Notebook: a helical minibinder against the RNA methyltransferase RsmD

The feature that stands out on this site is a phenylalanine beside an aspartate on a target helix: a greasy aromatic ring next to a negative charge. Around the pair lie a proline and a glutamate in one loop, further acidic residues, and a few positive ones. The target is RsmD from an unclassified Candidatus Epulonipiscium, an enzyme that methylates one guanine of 16S ribosomal RNA. Every structure and outcome below was computed by a prediction model; none has been tested at the bench.

Target sequence: MRVIGGTRRGTKLQSLEGETTRPTTDRIKETLFNMINFDLPECTFLDLFSGSGSIGIEALSRGAKEAIFVEKDKEAFQIIRKNIEKTRLQENSIVHNREVEKVFKMLSKKEFDVIFMDPPYHYENIEDILYKIVENNILAKDGKIIIENSSDALPVKCNKLKIVREKVFRTTTLTFWEKI

Starting binder sequence: QLSPQDEKRVLNFHGYTERLLAELREAAARGDASQEEVNTAEAFVAAVGMVAERVRIGQEARRRGLPQ

Predicted complex (target, then binder):
């Protein structure tokens, strides 16, 4: 896979095992970045459950000022670092090899304009993650949370946030959330 | 009149173009970019800066209670 747009467009990225067998991932990535393109210049971006880091790297390529990546898997963490090096984005990147559930206190001194999460298929704690984002005040006033989830998943609720947009693919849905 | 969110987007975009220009000037100093590329980028950043300035003036007028 590769960076689709921005200053690093065309740079090949190393994929995680399994990512290369999901061509809809590239389509979803392209659609996502078209939808948020005007929010990216000079933004602070948080990539939760980062995988190969392709989402946070795309944000940086399209003008994000800084991206923070959180990924618990050690192999994926090393792939993120290699991809950041390939794109020469080290100065704009912070990578945490930690569980997403445990990262929020270290992030509490930052506000993010865009927070993206693509949790694993059977992840049960999305509502707890949203609660922690709100509790730790890491979402900027006009910021967005974007969740990539299965289209068949049960509705996610958070009383301090509202869904402002949805984009449905066949098996995957993007939901866009803002503060009330 | 732009929404507050669109005003933020314009100001942020201007800041981004300034950062890219700084990087391009550094590349030109190393011989990795031409002066013609720098001159073109400077003109583009100046044009974006004119739009950003109108936004800043409008924000200041609203802060002072003046008509927009």
């Amino acid at each position: 896979m590769r960076v689709i747009g921005g200053t690093r467009r065309g740079t090949k990225l190393q994929s995680l095992e399994g990512e290369t067998t999901r061509p809809t991932t590239d389509r979803i990535k392209e659609t996502l970045f078209n939808m948020i393109n005007f929010d990216l210049p000079e933004c602070t971006f948080l990539d939760l459950f980062s995988g190969s880091g392709s989402i946070g790297i795309e944000a940086l390529s399209r003008g994000a000022k800084e991206a923070i990546f959180v990924e618990k898997d050690k192999e994926a963490f090393q792939i993120i670092r290699k991809n950041i090096e390939k794109t020469r984005l080290q100065e704009n990147s912070i990578v945490h090899n930690r569980e997403v559930e445990k990262v929020f206190k270290m992030l509490s001194k930052k506000e993010f304009d865009v927070i993206f999460m693509d949790p694993p298929y059977h992840y049960e704690n999305i509502e707890d993650i949203l609660y922690k984002i709100v509790e730790n005040n890491i979402l900027a006033k006009d910021g967005k949370i974007i969740i990539e989830n299965s289209s068949d998943a049960l509705p996610v609720k958070c009383n301090k946030l509202k869904i402002v947009r949805e984009k449905v693919f066949r098996t995957t849905t993007l939901t866009f959330w803002e503060k009330i | 009149q732009l929404s507050p969110q669109d005003e933020k987007r314009v100001l942020n975009f201007h800041g981004y173009t300034e950062r890219l220009l700084a990087e391009l000037r550094e590349a030109a100093a190393r011989g990795d970019a031409s002066q013609e590329e720098v001159n073109t980028a400077e003109a583009f950043v100046a044009a974006v800066g004119m739009v950003a300035e109108r936004v800043r003036i409008g924000q200041e007028a609203r802060r002072r209670g003046l008509p927009q």

The phenylalanine and aspartate are the target's F38 and D39; the loop pair is its P41 and E42. The 68-residue starting binder met them mostly with helix 1. Its K8 paired with the target's D113, and its R9 lay against F38 and formed a salt bridge with D39, though near the like-charged K144. Its N12 touched E42, F13 touched P41, and Y16 covered P41, E42 and G63. Its R19 formed a salt bridge with E42 and hydrogen bonds to the backbone of G63 and A64. This was the first template, the design on which the next swaps were made.

1. The swaps were R9->K/R19->Y, both on binder helix 1. R9 had touched the target's F38 and D39, and R19 had held E42 and the backbone of G63 and A64. The predicted effect was strongly negative, and the template stayed as it was. The model found no placement it trusted, so no new contacts can be read. One likely factor is that tyrosine has no positive charge to offer E42.

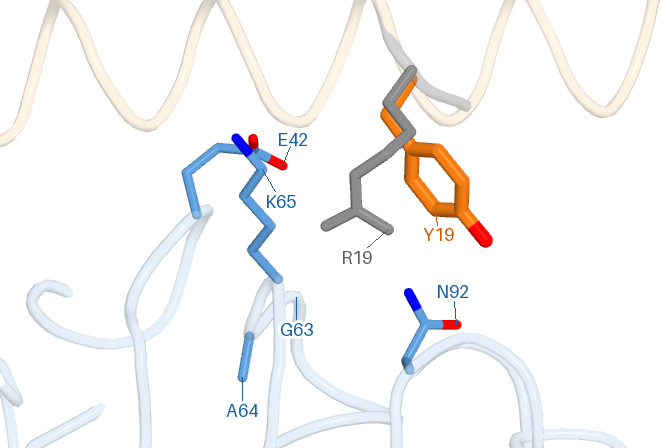
Close-up of R19->Y laid onto the earlier pose, old side chain gray, new one orange and target residues blue, including E42, G63 and A64. In every panel, a dashed line is a polar contact in that particular model; the text goes by what most predictions agree on, which may be fewer bonds.

2. Next came Y16->N/L20->Y, again on helix 1. Y16 had rested on the target's P41, E42 and G63, while L20 only grazed T7. The modelled interface deteriorated plainly, and neither swap was kept. Again the binder had no trustworthy position. Asparagine lacks the aromatic ring that Y16 laid on P41, which may have mattered, though L20->Y changed at the same time.

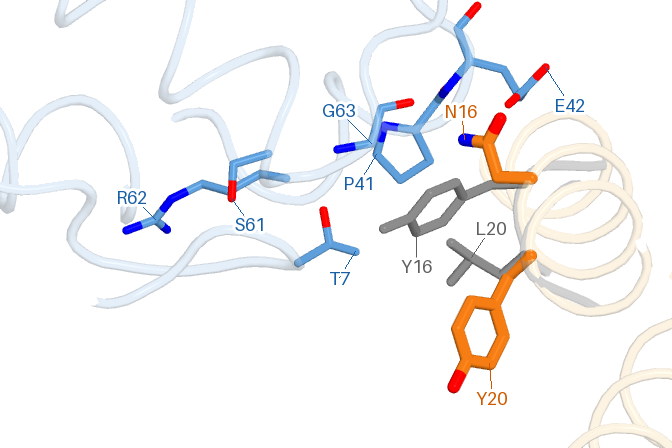
Close-up of Y16->N and L20->Y laid onto the earlier pose, with the target's T7, P41, E42 and G63.

3. This design carried N12->S/R19->S. N12 had touched the target's E42, the same residue that R19 held by a salt bridge while also bonding to the backbone of G63 and A64. A large negative effect was predicted, so the template was unchanged. No reliable pose emerged. Serine is short and uncharged, so it probably could not replace the arginine's pairing with E42.

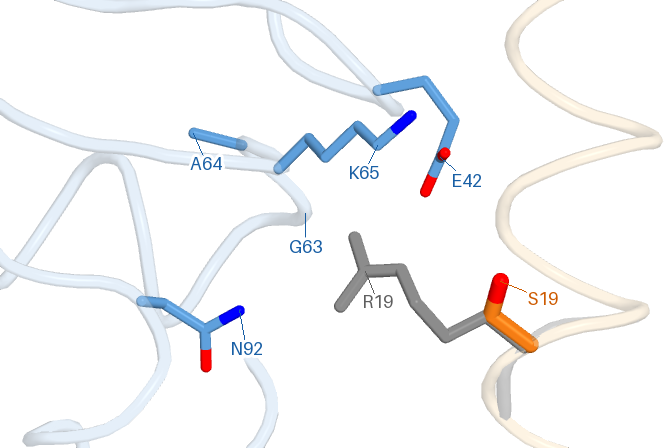
Close-up of R19->S laid onto the earlier pose, with the target's E42, G63, A64, K65 and N92.

4. R9->E/L20->F followed. R9 sat against the target's F38 and paired with D39; L20 had its slight contact with T7. The modelled interface deteriorated badly, and both swaps were dropped. The model could not place this binder with confidence either. Glutamate reverses the charge at position 9, and would be expected to repel D39 where arginine attracted it.

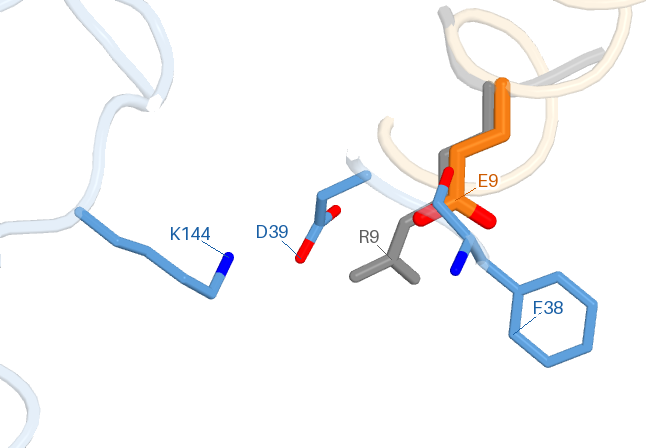
Close-up of R9->E laid onto the earlier pose, with the target's F38, D39 and K144.

5. The swaps here were N12->R on helix 1 and E36->L on helix 2. N12 touched the target's E42; E36 had no lasting contact with the target. The predicted effect was positive, and both swaps went into the template. R12 kept the contact with E42 and added a salt bridge with D113, while K8 gained one with D142. L36 still touched nothing steadily. A positive side chain between two acidic residues is a plausible reason for the gain.

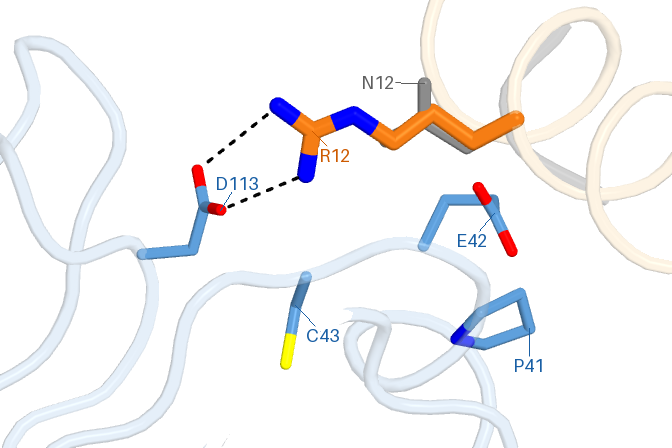
Close-up of N12->R, with the target's P41, E42, C43 and D113.

6. R12->K/R19->Q was tried on the new template. R12 now met the target's E42 and D113, and R19 held E42 and the backbone of G63 and A64. The effect was predicted to be strongly negative; the template kept both arginines. No dependable pose came back. Glutamine is neutral, so the charge pairing between position 19 and E42 would be gone, but the lysine at 12 cannot be judged separately.

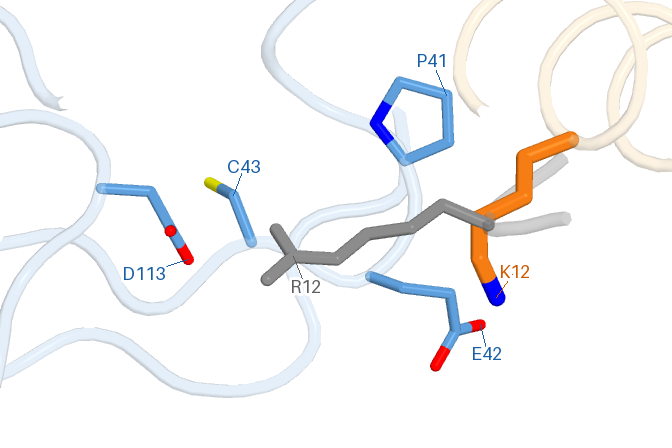
Close-up of R12->K, with the target's P41, E42, C43 and D113.

7. Two arginines came in with K8->R/E23->R. K8 had salt bridges with the target's D113 and D142; E23, further along helix 1, had no steady target contact. The modelled interface deteriorated by a large margin, and the swaps were not carried forward. R8 held on to D142 but no longer paired with D113, and R19 lost its hydrogen bond to the backbone of A64. R23 also lay near R8 in the model, so repulsion between like charges within the binder may have contributed.

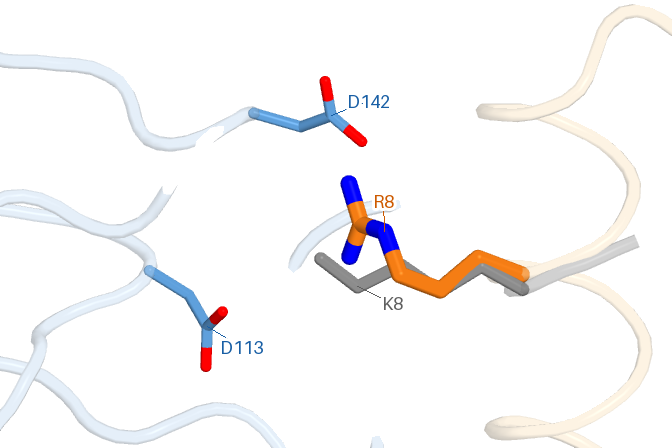
Close-up of K8->R, with the target's D113 and D142.

8. The next design had R12->P/Y16->A. R12 bridged the target's E42 and D113, and Y16 covered P41, E42 and G63. A strongly negative effect was predicted, and the template stood. The binder's position could not be modelled with any certainty. Proline tends to disrupt the middle of a helix, which may have disturbed helix 1 itself, and alanine also removed the tyrosine ring.

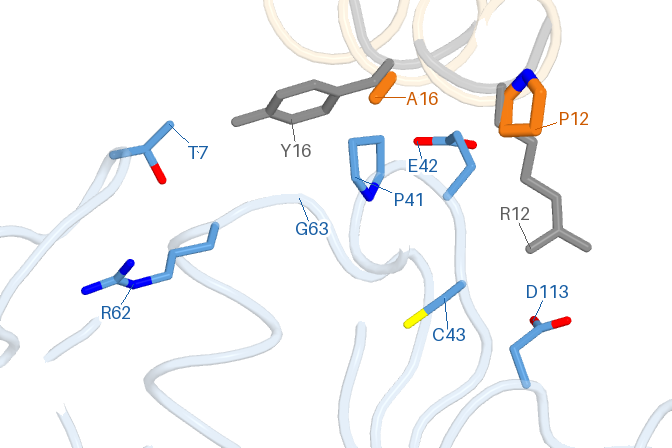
Close-up of R12->P and Y16->A laid onto the earlier pose, with the target's P41, E42, G63 and D113.

9. K8->I/Y16->R came next. K8 paired with the target's D113 and D142; Y16 lay over P41, E42 and G63. The modelled interface was far worse, so neither swap was adopted. Once more there was no pose to rely on. Isoleucine has no charge with which to pair with the two aspartates, a likely part of the cost.

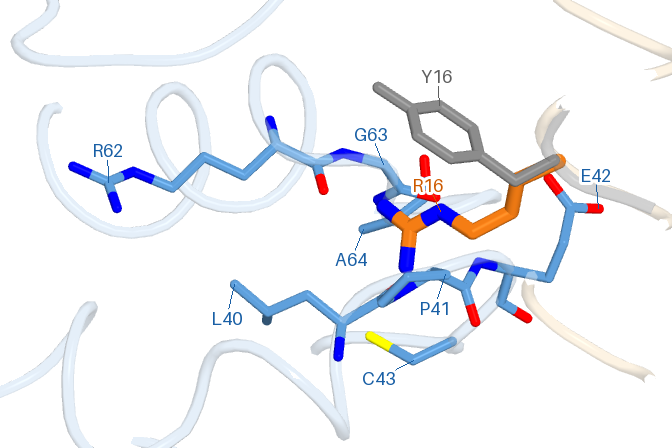
Close-up of Y16->R laid onto the earlier pose, with the target's P41, E42, R62 and G63.

10. Q5->R on helix 1 was joined with E37->T on helix 2. Q5 made only faint contact with the target's D39 and K144, and E37 made none that lasted. The modelled interface improved, and both swaps entered the template. R5 formed salt bridges with D142 and E178, despite lying near the positive K144. F13 now reached F38, and L36 touched T7 and R8 of the target; K8 lost D142, and R19 lost the backbone of A64. The new pairing of R5 with two acids is the likeliest reason.

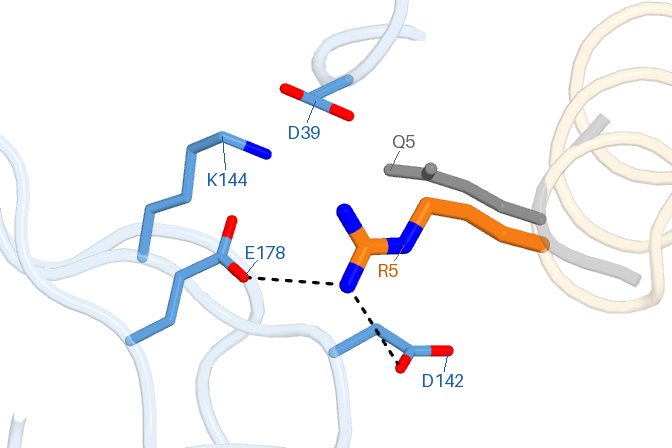
Close-up of Q5->R, with the target's D39, D142, K144 and E178.

11. R19->K/E53->I touched both helices. R19 held the target's E42 and the backbone of G63; E53, on helix 2, lay against F38. The predicted effect was negative, and the template did not change. K19 kept the salt bridge with E42 but not the hydrogen bond to G63, and I53 still touched F38. The whole pose shifted, however: R5 lost D142 while K8 regained it. Lysine can form fewer hydrogen bonds than arginine, which may explain part of the loss.

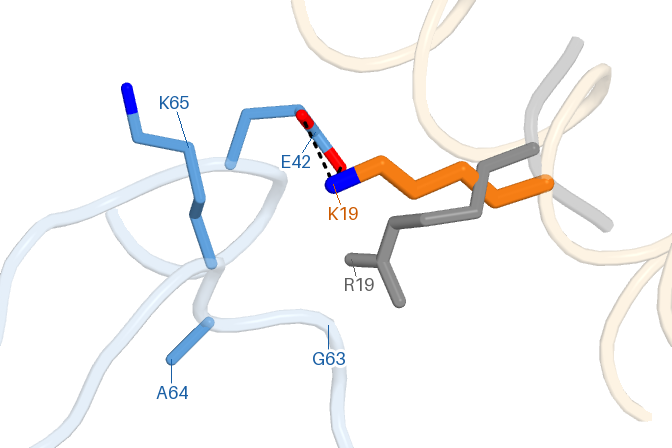
Close-up of R19->K, with the target's E42, G63, A64 and K65.

12. The swaps were F13->I on helix 1 and A47->H on helix 2. F13 touched the target's F38 and P41, while A47 had no lasting contact. The predicted effect was positive, and both swaps joined the template. I13 kept P41 but gave up F38, and H47 only skimmed P41 and R62. Elsewhere, R5 gained a hydrogen bond to the backbone of D142, and Y16 reached R62. Those gains may have outweighed the lost contact, but the model does not show which swap brought them.

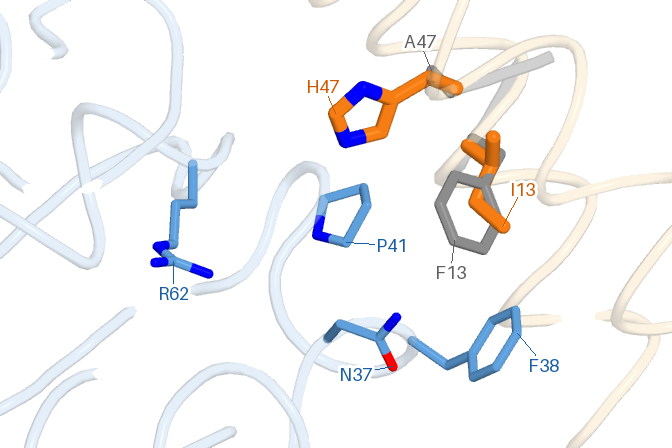
Close-up of F13->I and A47->H, with the target's N37, F38, P41 and R62.

13. H47->F/E53->D changed helix 2 alone. H47 had its light contact with the target's P41 and R62, and E53 lay against F38. The modelled interface deteriorated sharply, and the template was kept. Neither F47 nor D53 held a steady contact. K8 regained D113, but R5 lost its contact with D142, and Y16 lost R62. Aspartate is shorter than glutamate, which may be why position 53 no longer reached F38.

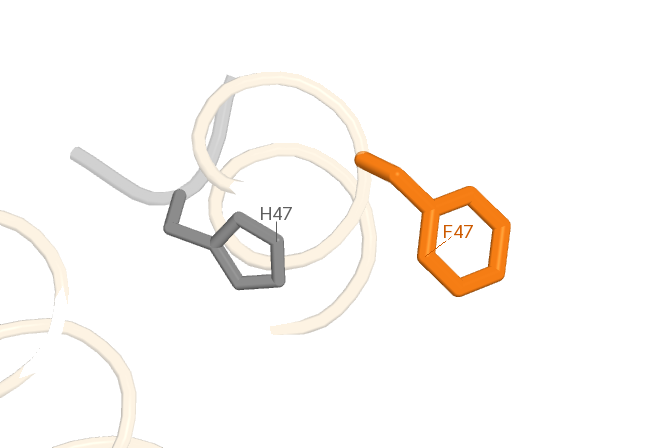
Close-up of H47->F, with the old binder laid onto the new pose; no target residue is close enough to be drawn.

14. I13->Y/M50->H followed. I13 rested on the target's P41; M50, on helix 2, touched N37 and F38. A large negative effect was predicted, and both swaps were left out. Y13 still met P41, but H50 had no steady target contact. R5 again lost its contact with D142, and Y16 lost R62, while K8 paired with D113. Histidine is more polar than methionine and may be a poorer partner for the greasy face of F38.

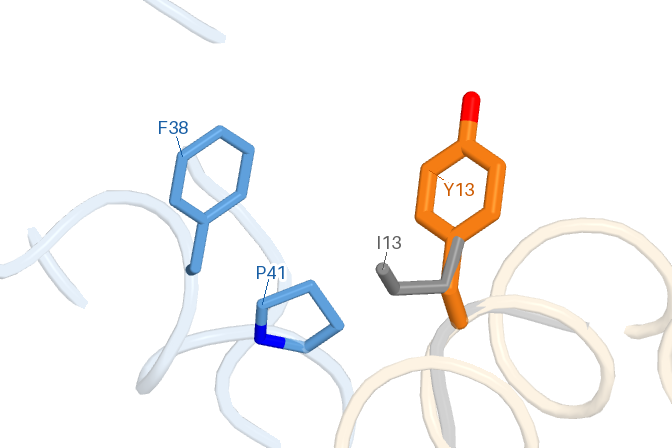
Close-up of I13->Y, with the target's F38 and P41.

15. R9->Q/I13->H returned to helix 1. R9 touched the target's F38 and paired with D39, close to K144; I13 lay on P41. The modelled interface worsened, and the template remained. Q9 kept F38 and made a hydrogen bond to D39, while H13 touched F38 and P41 and bonded to the backbone of F38. R5 lost its salt bridge with E178, and Y16 lost R62. Neutral glutamine gives up the charge attraction to D39, a possible reason for the decline despite H13's added contacts.

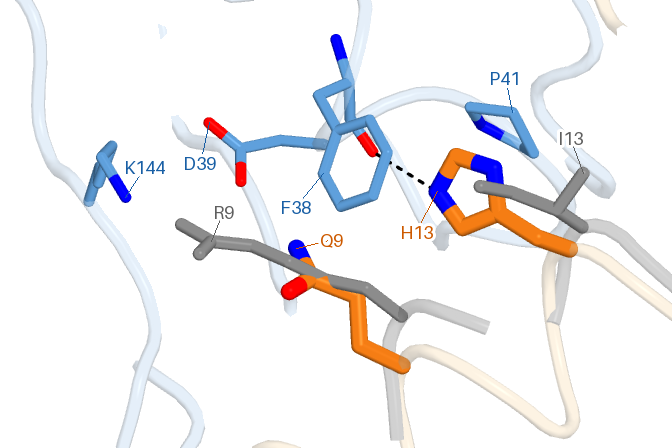
Close-up of R9->Q and I13->H, with the target's F38, D39, P41 and K144.

16. Both swaps, A43->E/R54->L, were on helix 2. A43 had a marginal contact with the target's T7, and R54 lay against F38. The modelled interface improved, and both swaps were taken into the template. E43 touched G6 and T7 and formed a salt bridge with the target's own R9; L54 stayed on F38. Two hydrogen bonds were lost, from R5 to the backbone of D142 and from N39 to the backbone of the target's R9. The opposite charges of E43 and that arginine probably helped, though the leucine may have contributed too.

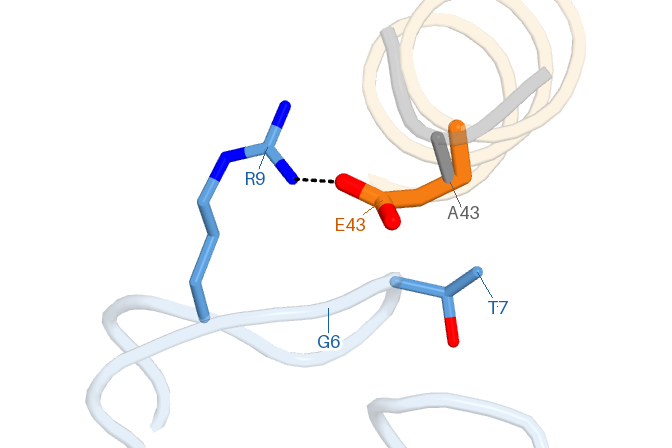
Close-up of A43->E, with the target's G6, T7 and R9.

17. R12->N/L54->R put back the starting residue at both positions. R12 held the target's E42 and D113, and L54 lay on F38. The predicted effect was strongly negative, so the template kept R12 and L54. N12 still touched E42 but had lost D113, and R54 had no steady contact. Y16 lost R62, R19 lost the backbone of A64, and L36 lost T7. Asparagine carries no charge for D113, which fits the decline, but the two swaps cannot be separated.

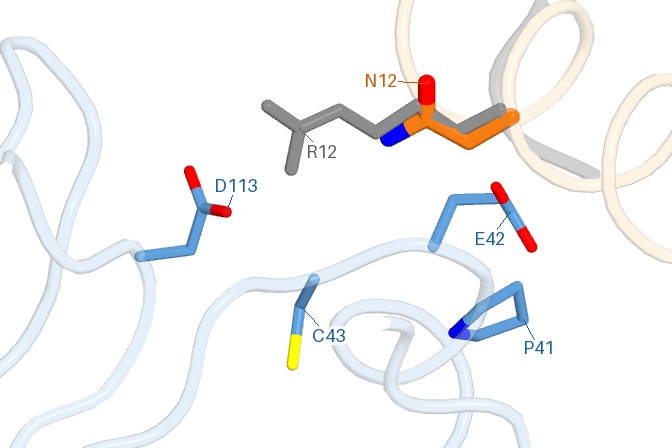
Close-up of R12->N, with the target's P41, E42, C43 and D113.

The best design overall was therefore the template from design 16, predicted to be far better than the starting binder and modelled with a confident interface. It carried Q5->R, N12->R, F13->I, E36->L, E37->T, A43->E, A47->H and R54->L.

Final binder sequence: QLSPRDEKRVLRIHGYTERLLAELREAAARGDASQLTVNTAEEFVAHVGMVAELVRIGQEARRRGLPQ

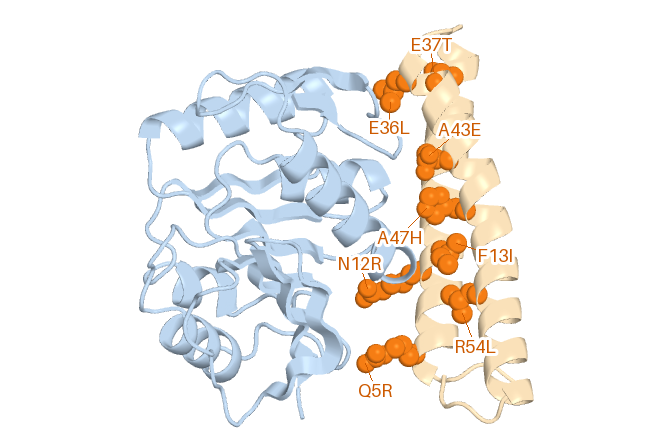
The whole final complex, target pale blue and binder pale orange, with the side chains that differ from the start shown as orange spheres.

What this target wants from a binder, according to the predictions, is a positive helix 1 facing its acidic residues. They favored arginine at binder position 5 for D142 and E178, at 9 for D39, at 12 for E42 and D113, and at 19 for E42 and the nearby backbone. Lysine at 9, 12 or 19 never came out ahead, but it was always tried beside another swap, so its own cost is unknown. Position 16 favored tyrosine over asparagine, alanine and arginine, with the same caution. At 13, next to P41, isoleucine was in the better design, and tyrosine and histidine were in worse ones.

Helix 2 has two tasks. M50, E53 and L54 lay against F38, where the predictions favored side chains that keep that contact; it was lost with histidine at 50, aspartate at 53 and, in design 17, arginine at 54. Near the target's positive R9, an acid at position 43 looked favorable, alongside the binder's own E42, while L36 covered T7 and R8.

The predictions advise against removing or reversing the positive charge at 9, removing it at 12 or 19, or placing proline within helix 1. Because every design changed two residues, these are leanings to test one swap at a time, and whether any of these binders really binds remains unknown.